A nanobody on a DUF4440 domain, swap by swap

What does the starting design look like, and how does it sit? It is a nanobody, a single antibody domain of 125 residues, placed against a DUF4440 domain-containing protein from Actinomycetes. Structures and changes in binding alike are computed here; nothing has been measured. Residues are numbered sequentially along each chain.

Target sequence: MSGSDLDLAVEHYHQALDAFVMGDAAPQKKMFSTRDDVTLANPLGPPARGRSEVEKTMDRAVSLLREGEPTRFERISAYAGPDLGYIVEIERTRAKVTTIFRLEDEGWKVIHRHADPITSPRPIETVVQT
Starting nanobody: QVQLQESGGGLVQAGGSLRLSCAASGGTSDIEVSGWFRQAPGKEREFVAASEWEGSRTYYADSVRGRFTISRDNAKNTVYLEMNSLKPEDTAVYYCAANTYFVPESLLPENLQFWGQGTQVTVSS

The nanobody reaches the target with all three of its variable loops, CDR1, CDR2 and CDR3. The target's surface is rich in arginine, and the binder brings acids to it: Asp30 and Glu32 in CDR1 form salt bridges with the target's Arg94, Glu52 in CDR2 pairs with Arg92, and Glu105 and Glu110 in CDR3 pair with Arg113 and Arg60. Between these charges lie greasier patches. Binder residues Leu107 and Leu108 cover the target's Leu64 and Ala61, Pro104 lies against Phe20 and Val21, and Tyr101 rests on Pro43 and Pro117. This design is the first reference, and each mutant below is compared with the reference of its moment.

1. What happens when CDR1 changes at two places, Asp30Tyr and Glu32Gln? In the reference both acids form salt bridges with the target's Arg94, and Glu32 also lies against Thr93. Together the swaps are expected to hurt, so the reference stays as it is. The model does not settle on a placement for either new side chain. A likely reason is charge: both swaps remove a negative group facing Arg94, though the pair cannot show which loss matters more.

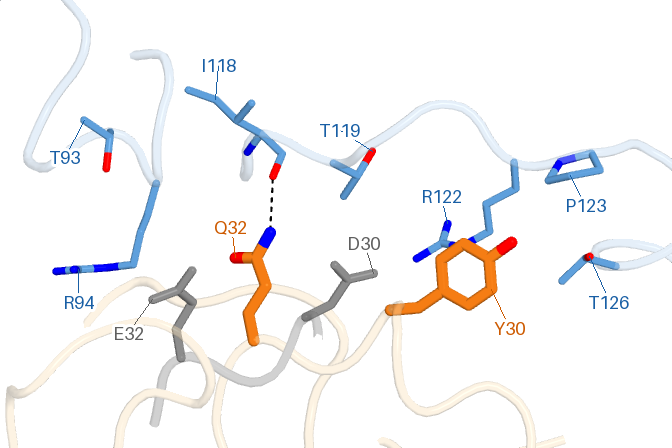
Close-up of the Glu32Gln and Asp30Tyr swaps, with old side chains in gray, new ones in orange and target residues, including Thr93 and Arg94, in blue. These views use one predicted model apiece and draw its polar contacts as dashes; the text follows the consensus of the predictions, so the two can differ.

2. Can the binder take Arg57Asn in CDR2 together with Glu105Lys in CDR3? Arg57 forms a salt bridge and a backbone hydrogen bond with the target's Glu69, but also sits near the like-charged Arg92. Glu105 touches Asn42 and pairs with Arg113. Predicted binding is reduced, and neither swap is kept. No reliable position emerges for Asn57 or Lys105. Lys105 probably contributes, since it puts a positive charge where the target already has Arg113, but the two effects are not separated here.

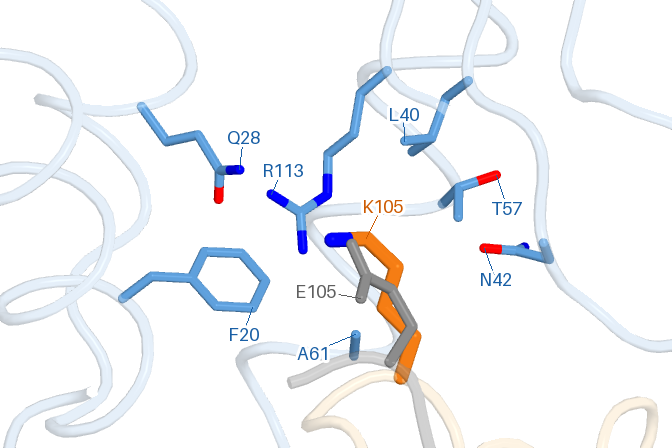
Close-up of the Glu105Lys swap, with the target's Asn42, Ala61 and Arg113 among the residues drawn.

3. What if CDR3 carries Glu105Asn and Asn111Leu? Glu105 has the contacts just described, to the target's Asn42 and Arg113, while the side chain of Asn111 hydrogen-bonds to the backbone of Leu44. The double mutant is predicted to be deleterious, and the reference is unchanged. Where the new side chains would rest is left uncertain. Asparagine is shorter than glutamate and carries no charge, so it cannot replace the salt bridge to Arg113; that may be part of the loss, with the share due to Leu111 unknown.

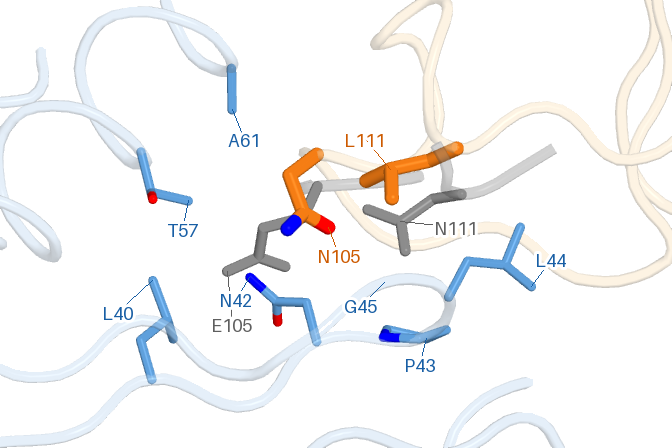
Close-up of the Glu105Asn and Asn111Leu swaps, with the target's Asn42, Pro43 and Leu44 among the residues drawn.

4. How much does one hydroxyl group matter in Tyr101Phe? Tyr101, in CDR3, lies against two target prolines, Pro43 and Pro117. Computed binding goes down, and tyrosine stays. The model gives no dependable contacts for Phe101. The swap keeps the aromatic ring and removes only the polar hydroxyl, yet no hydrogen bond from that hydroxyl is seen in the reference, so the contacts leave the result unexplained.

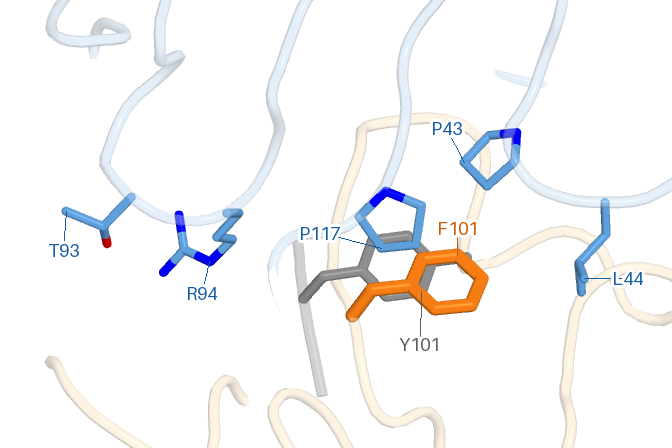
Close-up of the Tyr101Phe swap, with the target's Pro43, Arg94 and Pro117 among the residues drawn.

5. Does an acid of a different length serve as well, as in Glu110Asp? Glu110 sits late in CDR3 and forms a salt bridge with the target's Arg60. This swap is expected to hurt, and the reference keeps its glutamate. Asp110 has no clearly predicted position. The charge is the same but the side chain is shorter, so it may not reach Arg60 as well.

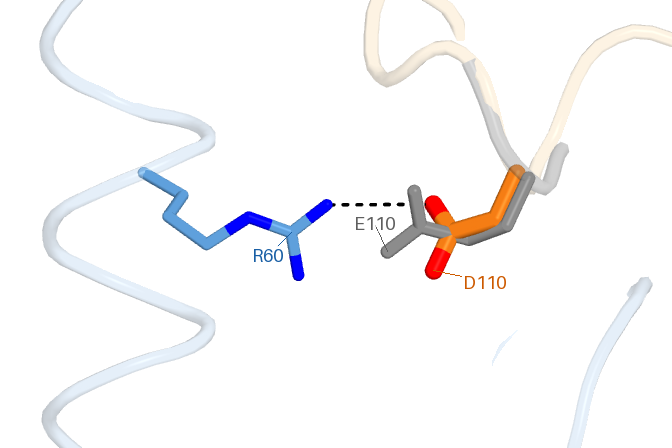
Close-up of the Glu110Asp swap beside the target's Arg60.

6. What do Gly55Val in CDR2 and Asn111Met in CDR3 do together? Gly55 has no steady contact with the target, and Asn111 hydrogen-bonds to the backbone of Leu44. Predicted binding is improved, and both swaps enter the reference. Val55 only grazes the target's Glu69, while Met111 lies against Asn42 and Leu44. Elsewhere, the backbone of Asp30 gains a hydrogen bond to Arg94 and Tyr101 now touches Arg94, but Glu105 loses its salt bridge with Arg113. Met111 offers a long nonpolar side chain to Leu44, which may help; the credit still belongs to the pair.

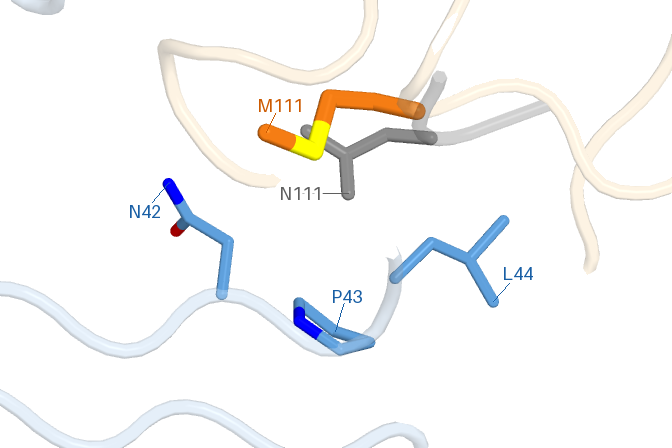
Close-up of the Asn111Met swap, with the target's Asn42, Pro43 and Leu44.

7. What does Arg57Asn do on its own, in this newer reference? Here Arg57 lies along the target's Glu67, Gly68 and Glu69 and hydrogen-bonds to the backbone of Glu67. The single swap is predicted to be beneficial, and Asn57 is carried forward. It stays against Gly68 and Glu69 and hydrogen-bonds to the backbone of Glu69, while Glu54 loses its contact with Thr93. Removing a positive charge from the neighborhood of the target's Arg92 is a plausible reason. The result also shifts suspicion for the earlier double mutant toward Lys105, although the background has changed since.

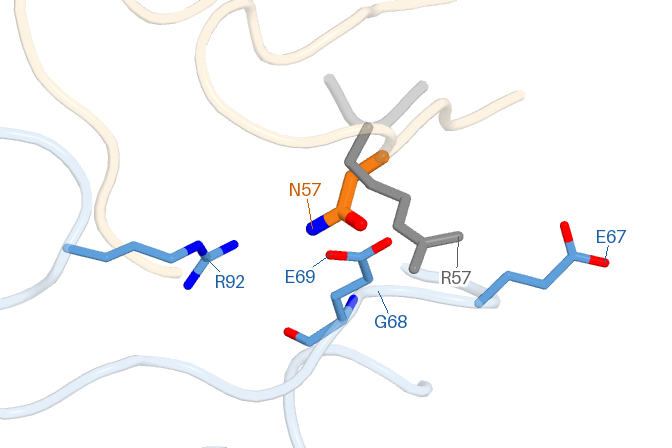
Close-up of the Arg57Asn swap, with the target's Glu67, Gly68, Glu69 and Arg92.

8. Can the end of CDR3 accept Pro109Ile and Gln113Gly? Both old residues make only light contact: Pro109 with the target's Arg60, Gln113 with Leu44 and Pro117. The pair is predicted to be strongly deleterious, and neither swap is kept. Neither new residue is placed with any certainty. Contacts this slight do not account for so large a loss, and the pair does not show which swap causes it.

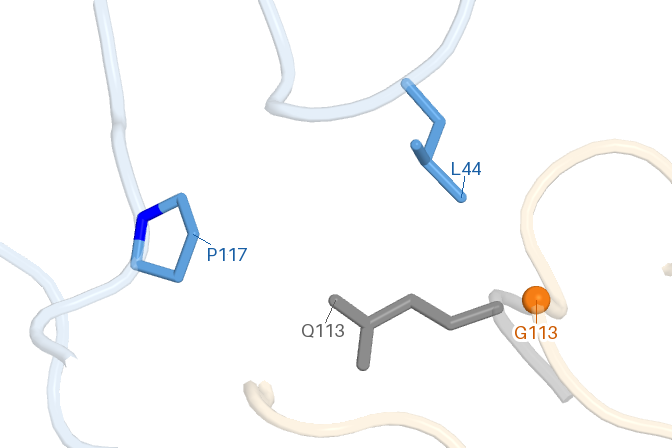
Close-up of the Gln113Gly swap, with the target's Leu44 and Pro117.

9. What follows from Tyr101Arg with Pro104Thr, both in CDR3? Tyr101 rests on the target's Pro43 and Pro117, and Pro104 covers Phe20. Computed binding goes down by a wide margin, so the reference holds. The model offers no trustworthy contacts for Arg101 or Thr104. Arg101 would bring positive charge into the vicinity of the target's Arg94, a likely handicap, but Thr104 may share the blame.

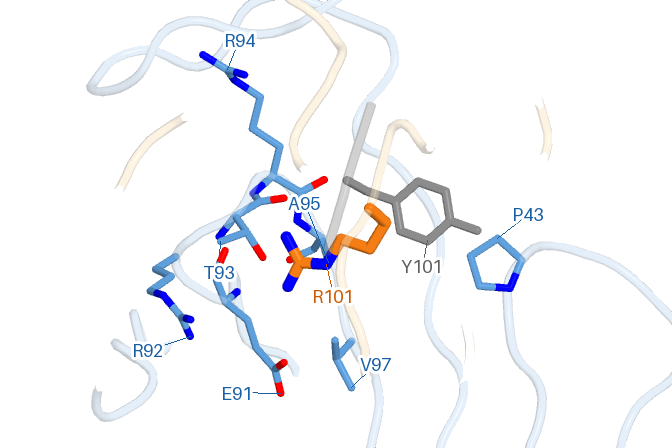
Close-up of the Tyr101Arg swap laid onto the earlier design's pose, with the target's Pro43, Arg92 and Arg94 among the residues drawn.

10. And Phe102Pro with Pro104Met? Phe102 lightly meets the target's Leu65, Arg92 and Ala95, and Pro104 again covers Phe20. Predicted binding is greatly reduced, and both swaps are dropped. Neither replacement gets a clear placement. Proline lacks the aromatic ring of Phe102, which may matter here, though the pair leaves the effect of Met104 open.

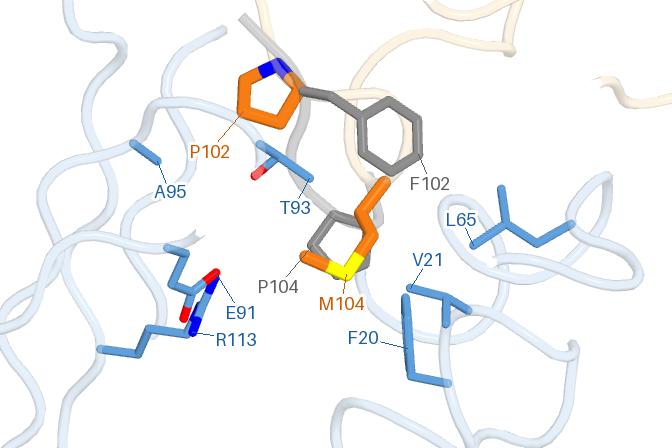
Close-up of the Pro104Met and Phe102Pro swaps, with the target's Phe20, Leu65 and Thr93 among the residues drawn.

11. What do two changes at acids do, Glu54Asp in CDR2 and Glu105Asn in CDR3? In this reference Glu54 has no steady contact, while Glu105 hydrogen-bonds to the target's Asn42 and also touches Ala61. The mutant is expected to hurt badly, and both glutamates remain. The positions of Asp54 and Asn105 stay unresolved. Asn105 is shorter and uncharged, so it may lose what Glu105 provides; a part played by Asp54 cannot be excluded.

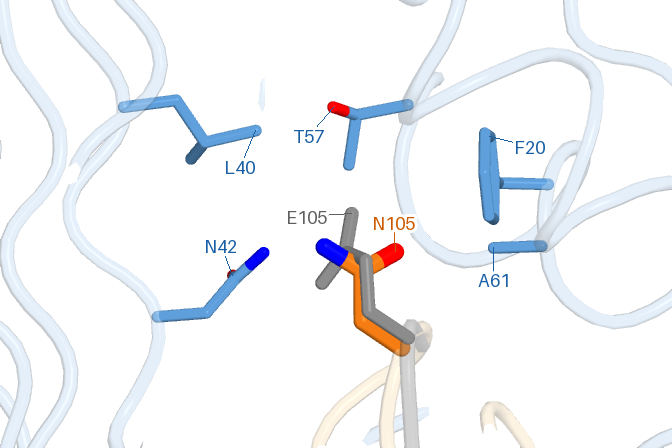
Close-up of the Glu105Asn swap, with the target's Phe20, Asn42 and Ala61 among the residues drawn.

12. Is a slightly smaller nonpolar side chain enough, as in Leu107Val? Leu107, in CDR3, lies against the target's Leu64 and Leu65. The swap is predicted to be deleterious, and leucine stays. Val107 still meets both leucines and adds Ala61. Glu54 also gains a salt bridge with Arg72, and Phe102 reaches Val21. These contacts do not explain the loss; valine's smaller bulk, filling the greasy patch less well, is one possibility.

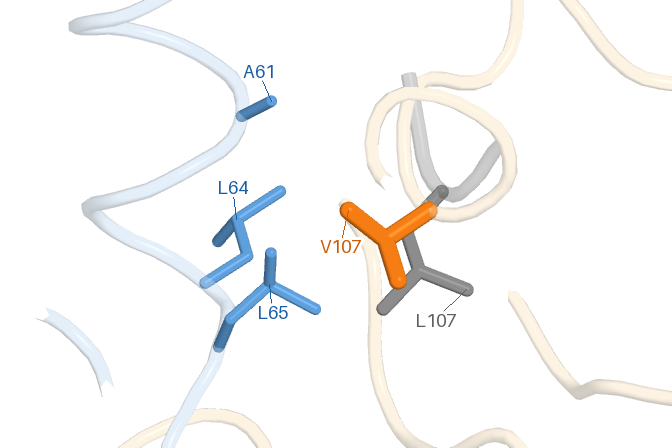
Close-up of the Leu107Val swap, with the target's Ala61, Leu64 and Leu65.

13. What if the side chain at position 104 is all but removed, by Pro104Gly? Pro104 sits in CDR3 against the target's Phe20. Computed binding falls steeply, and proline is retained. No firm pose is predicted for Gly104. Because this swap stands alone, the loss belongs to position 104. Glycine has no side chain with which to cover Phe20, which is the likely reason.

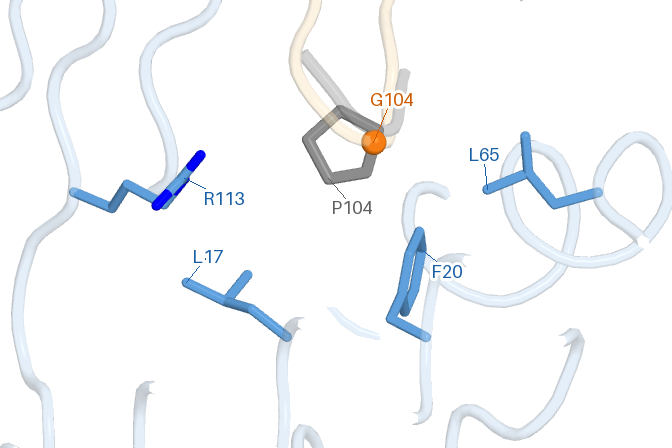
Close-up of the Pro104Gly swap, with the target's Leu17, Phe20, Leu65 and Arg113.

14. Can a flexible nonpolar chain stand in for an aromatic ring, in Tyr101Met? Tyr101 contacts the target's Pro43 and Pro117. The swap is predicted to be highly deleterious, and tyrosine stays once more. Met101 does find partners, touching Pro43 and Pro117 as well as Ala95, Ala115 and Asp116, and Val55 settles against Glu69. Glu105, however, loses its hydrogen bond to Asn42. The contacts alone would not foretell so large a drop; loss of the aromatic ring is a reasonable suspect.

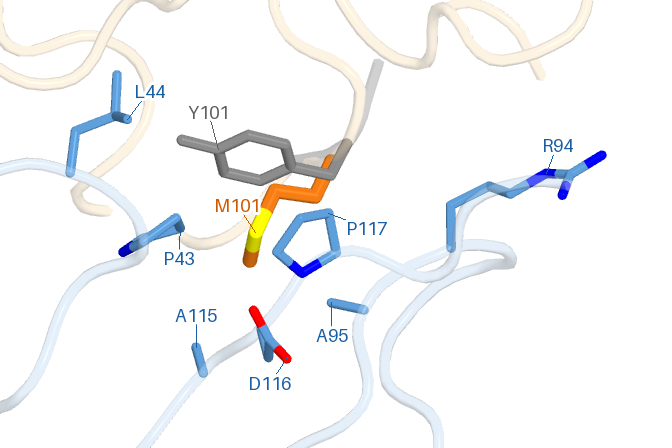
Close-up of the Tyr101Met swap, with the target's Pro43, Arg94, Ala115 and Pro117 among the residues drawn.

15. What does Asn57Gly do in CDR2? Asn57 lies against the target's Gly68 and Glu69 and hydrogen-bonds to the backbone of Glu69. Predicted binding is improved, and Gly57 becomes part of the reference. It keeps only a faint contact with Glu69, so the gain comes despite a lost hydrogen bond, and the contacts do not explain it. Perhaps a smaller residue simply fits this spot better.

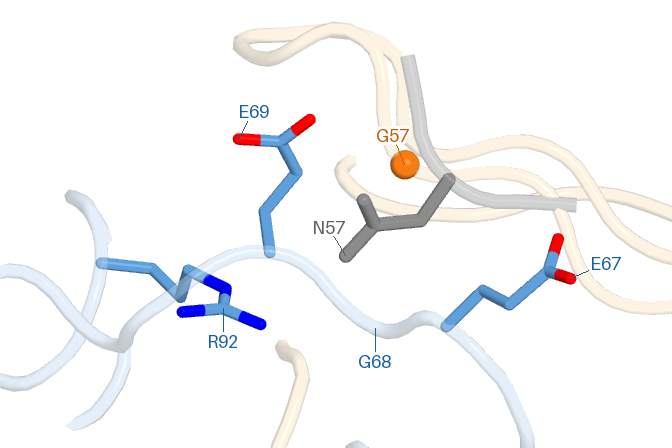
Close-up of the Asn57Gly swap, with the target's Glu67, Gly68, Glu69 and Arg92.

16. Does one extra carbon count in Val103Ile? Val103, in the middle of CDR3, makes light contact with the target's Asn42, Ala95, Arg113 and Ala115. The swap is predicted to be neutral, and the reference keeps valine. Ile103 sits more firmly against Asn42 and Ala115. The two side chains are alike in character and close in size, which probably explains the small effect.

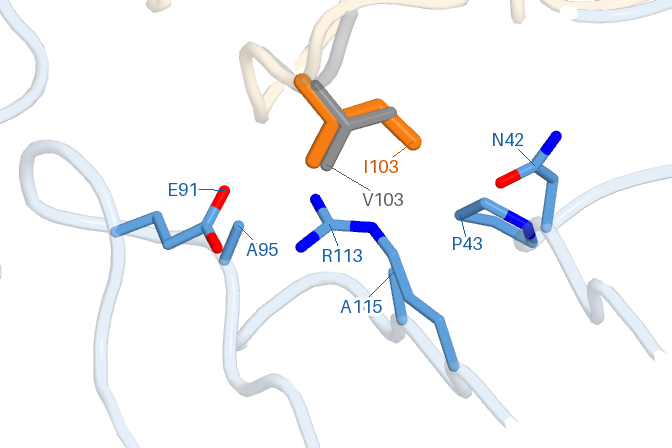
Close-up of the Val103Ile swap, with the target's Asn42, Ala95, Arg113 and Ala115 among the residues drawn.

17. What happens when Glu32Gly in CDR1 joins Gly57Ser in CDR2? Glu32 now hydrogen-bonds to the target's Thr93 and to the backbone of Arg94, while Gly57 has its faint contact with Glu69. The pair is expected to help, and both swaps are adopted. Gly32 retains slight contact with Thr93 and Arg94, and Ser57 hydrogen-bonds to the backbone of Glu69. Around them, Glu54 forms a salt bridge with Arg94 as Asp30 loses its own, the backbone of Ile31 hydrogen-bonds to Arg94, and Val55 meets Arg92. Glu54 may thus make up for the lost acid at 32, but the two swaps cannot be credited separately.

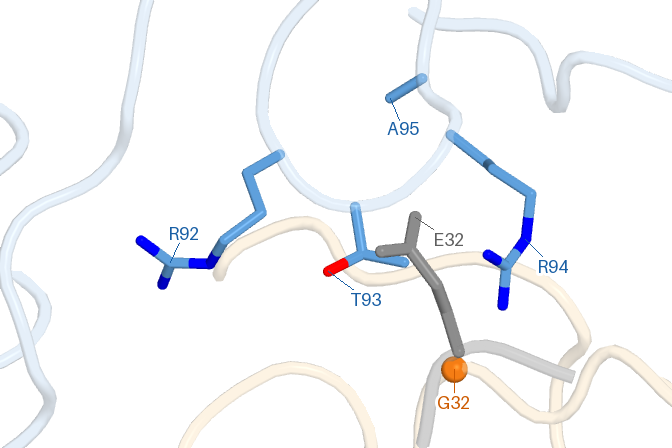
Close-up of the Glu32Gly swap, with the target's Arg92, Thr93, Arg94 and Ala95.

Which design stands at the end? It is the last mutant, which differs from the start by Glu32Gly, Gly55Val, Arg57Ser and Asn111Met. Its predicted binding is far better than that of the starting design, and its interface is modelled with confidence. Whether it binds in reality is unknown.

Final nanobody: QVQLQESGGGLVQAGGSLRLSCAASGGTSDIGVSGWFRQAPGKEREFVAASEWEVSSTYYADSVRGRFTISRDNAKNTVYLEMNSLKPEDTAVYYCAANTYFVPESLLPEMLQFWGQGTQVTVSS

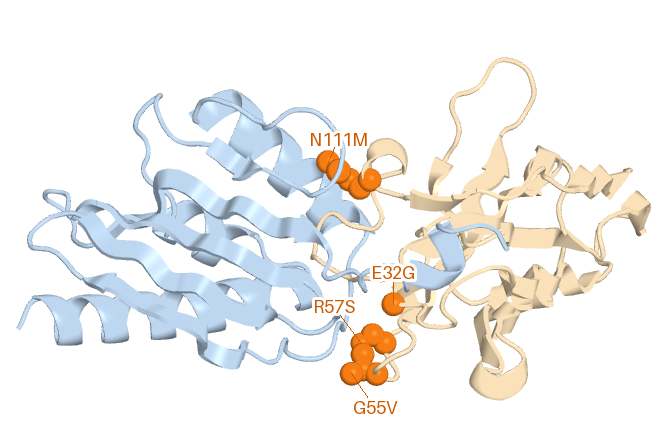
The whole final complex, with the target in pale blue, the binder in pale orange and the side chains that differ from the start as orange spheres.

What does this target want from a binder? The predictions favor acids opposite its arginines. Glu110 serves Arg60, and the shorter aspartate does worse. Glu52 pairs with Arg92 throughout and is never varied. Glu105 is best left alone, although its replacements, lysine and asparagine, were tried only alongside other swaps. Near Arg94 the acid can apparently move: Glu32 is dispensable in the final design, where Glu54 forms the salt bridge, yet changing Asp30 and Glu32 together is unfavorable.

The greasy contacts call for particular shapes. The predictions favor tyrosine at 101, where phenylalanine is worse and methionine much worse, and proline at 104 over Phe20, where glycine alone costs a great deal. Leucine suits 107 better than valine does, while 103 accepts valine or isoleucine equally. Phe102, Pro109 and Gln113 are safer kept, though the evidence comes only from paired swaps.

At 57 a small, uncharged residue is favored over arginine: asparagine improves on it, and glycine improves on asparagine. Serine is in the best design, but its own effect is not isolated. Val55 and Met111 likewise arrive together, so they are best treated as a promising pair. What to avoid, above all, is added positive charge near the target's arginines and the loss of the side chains at 101 and 104.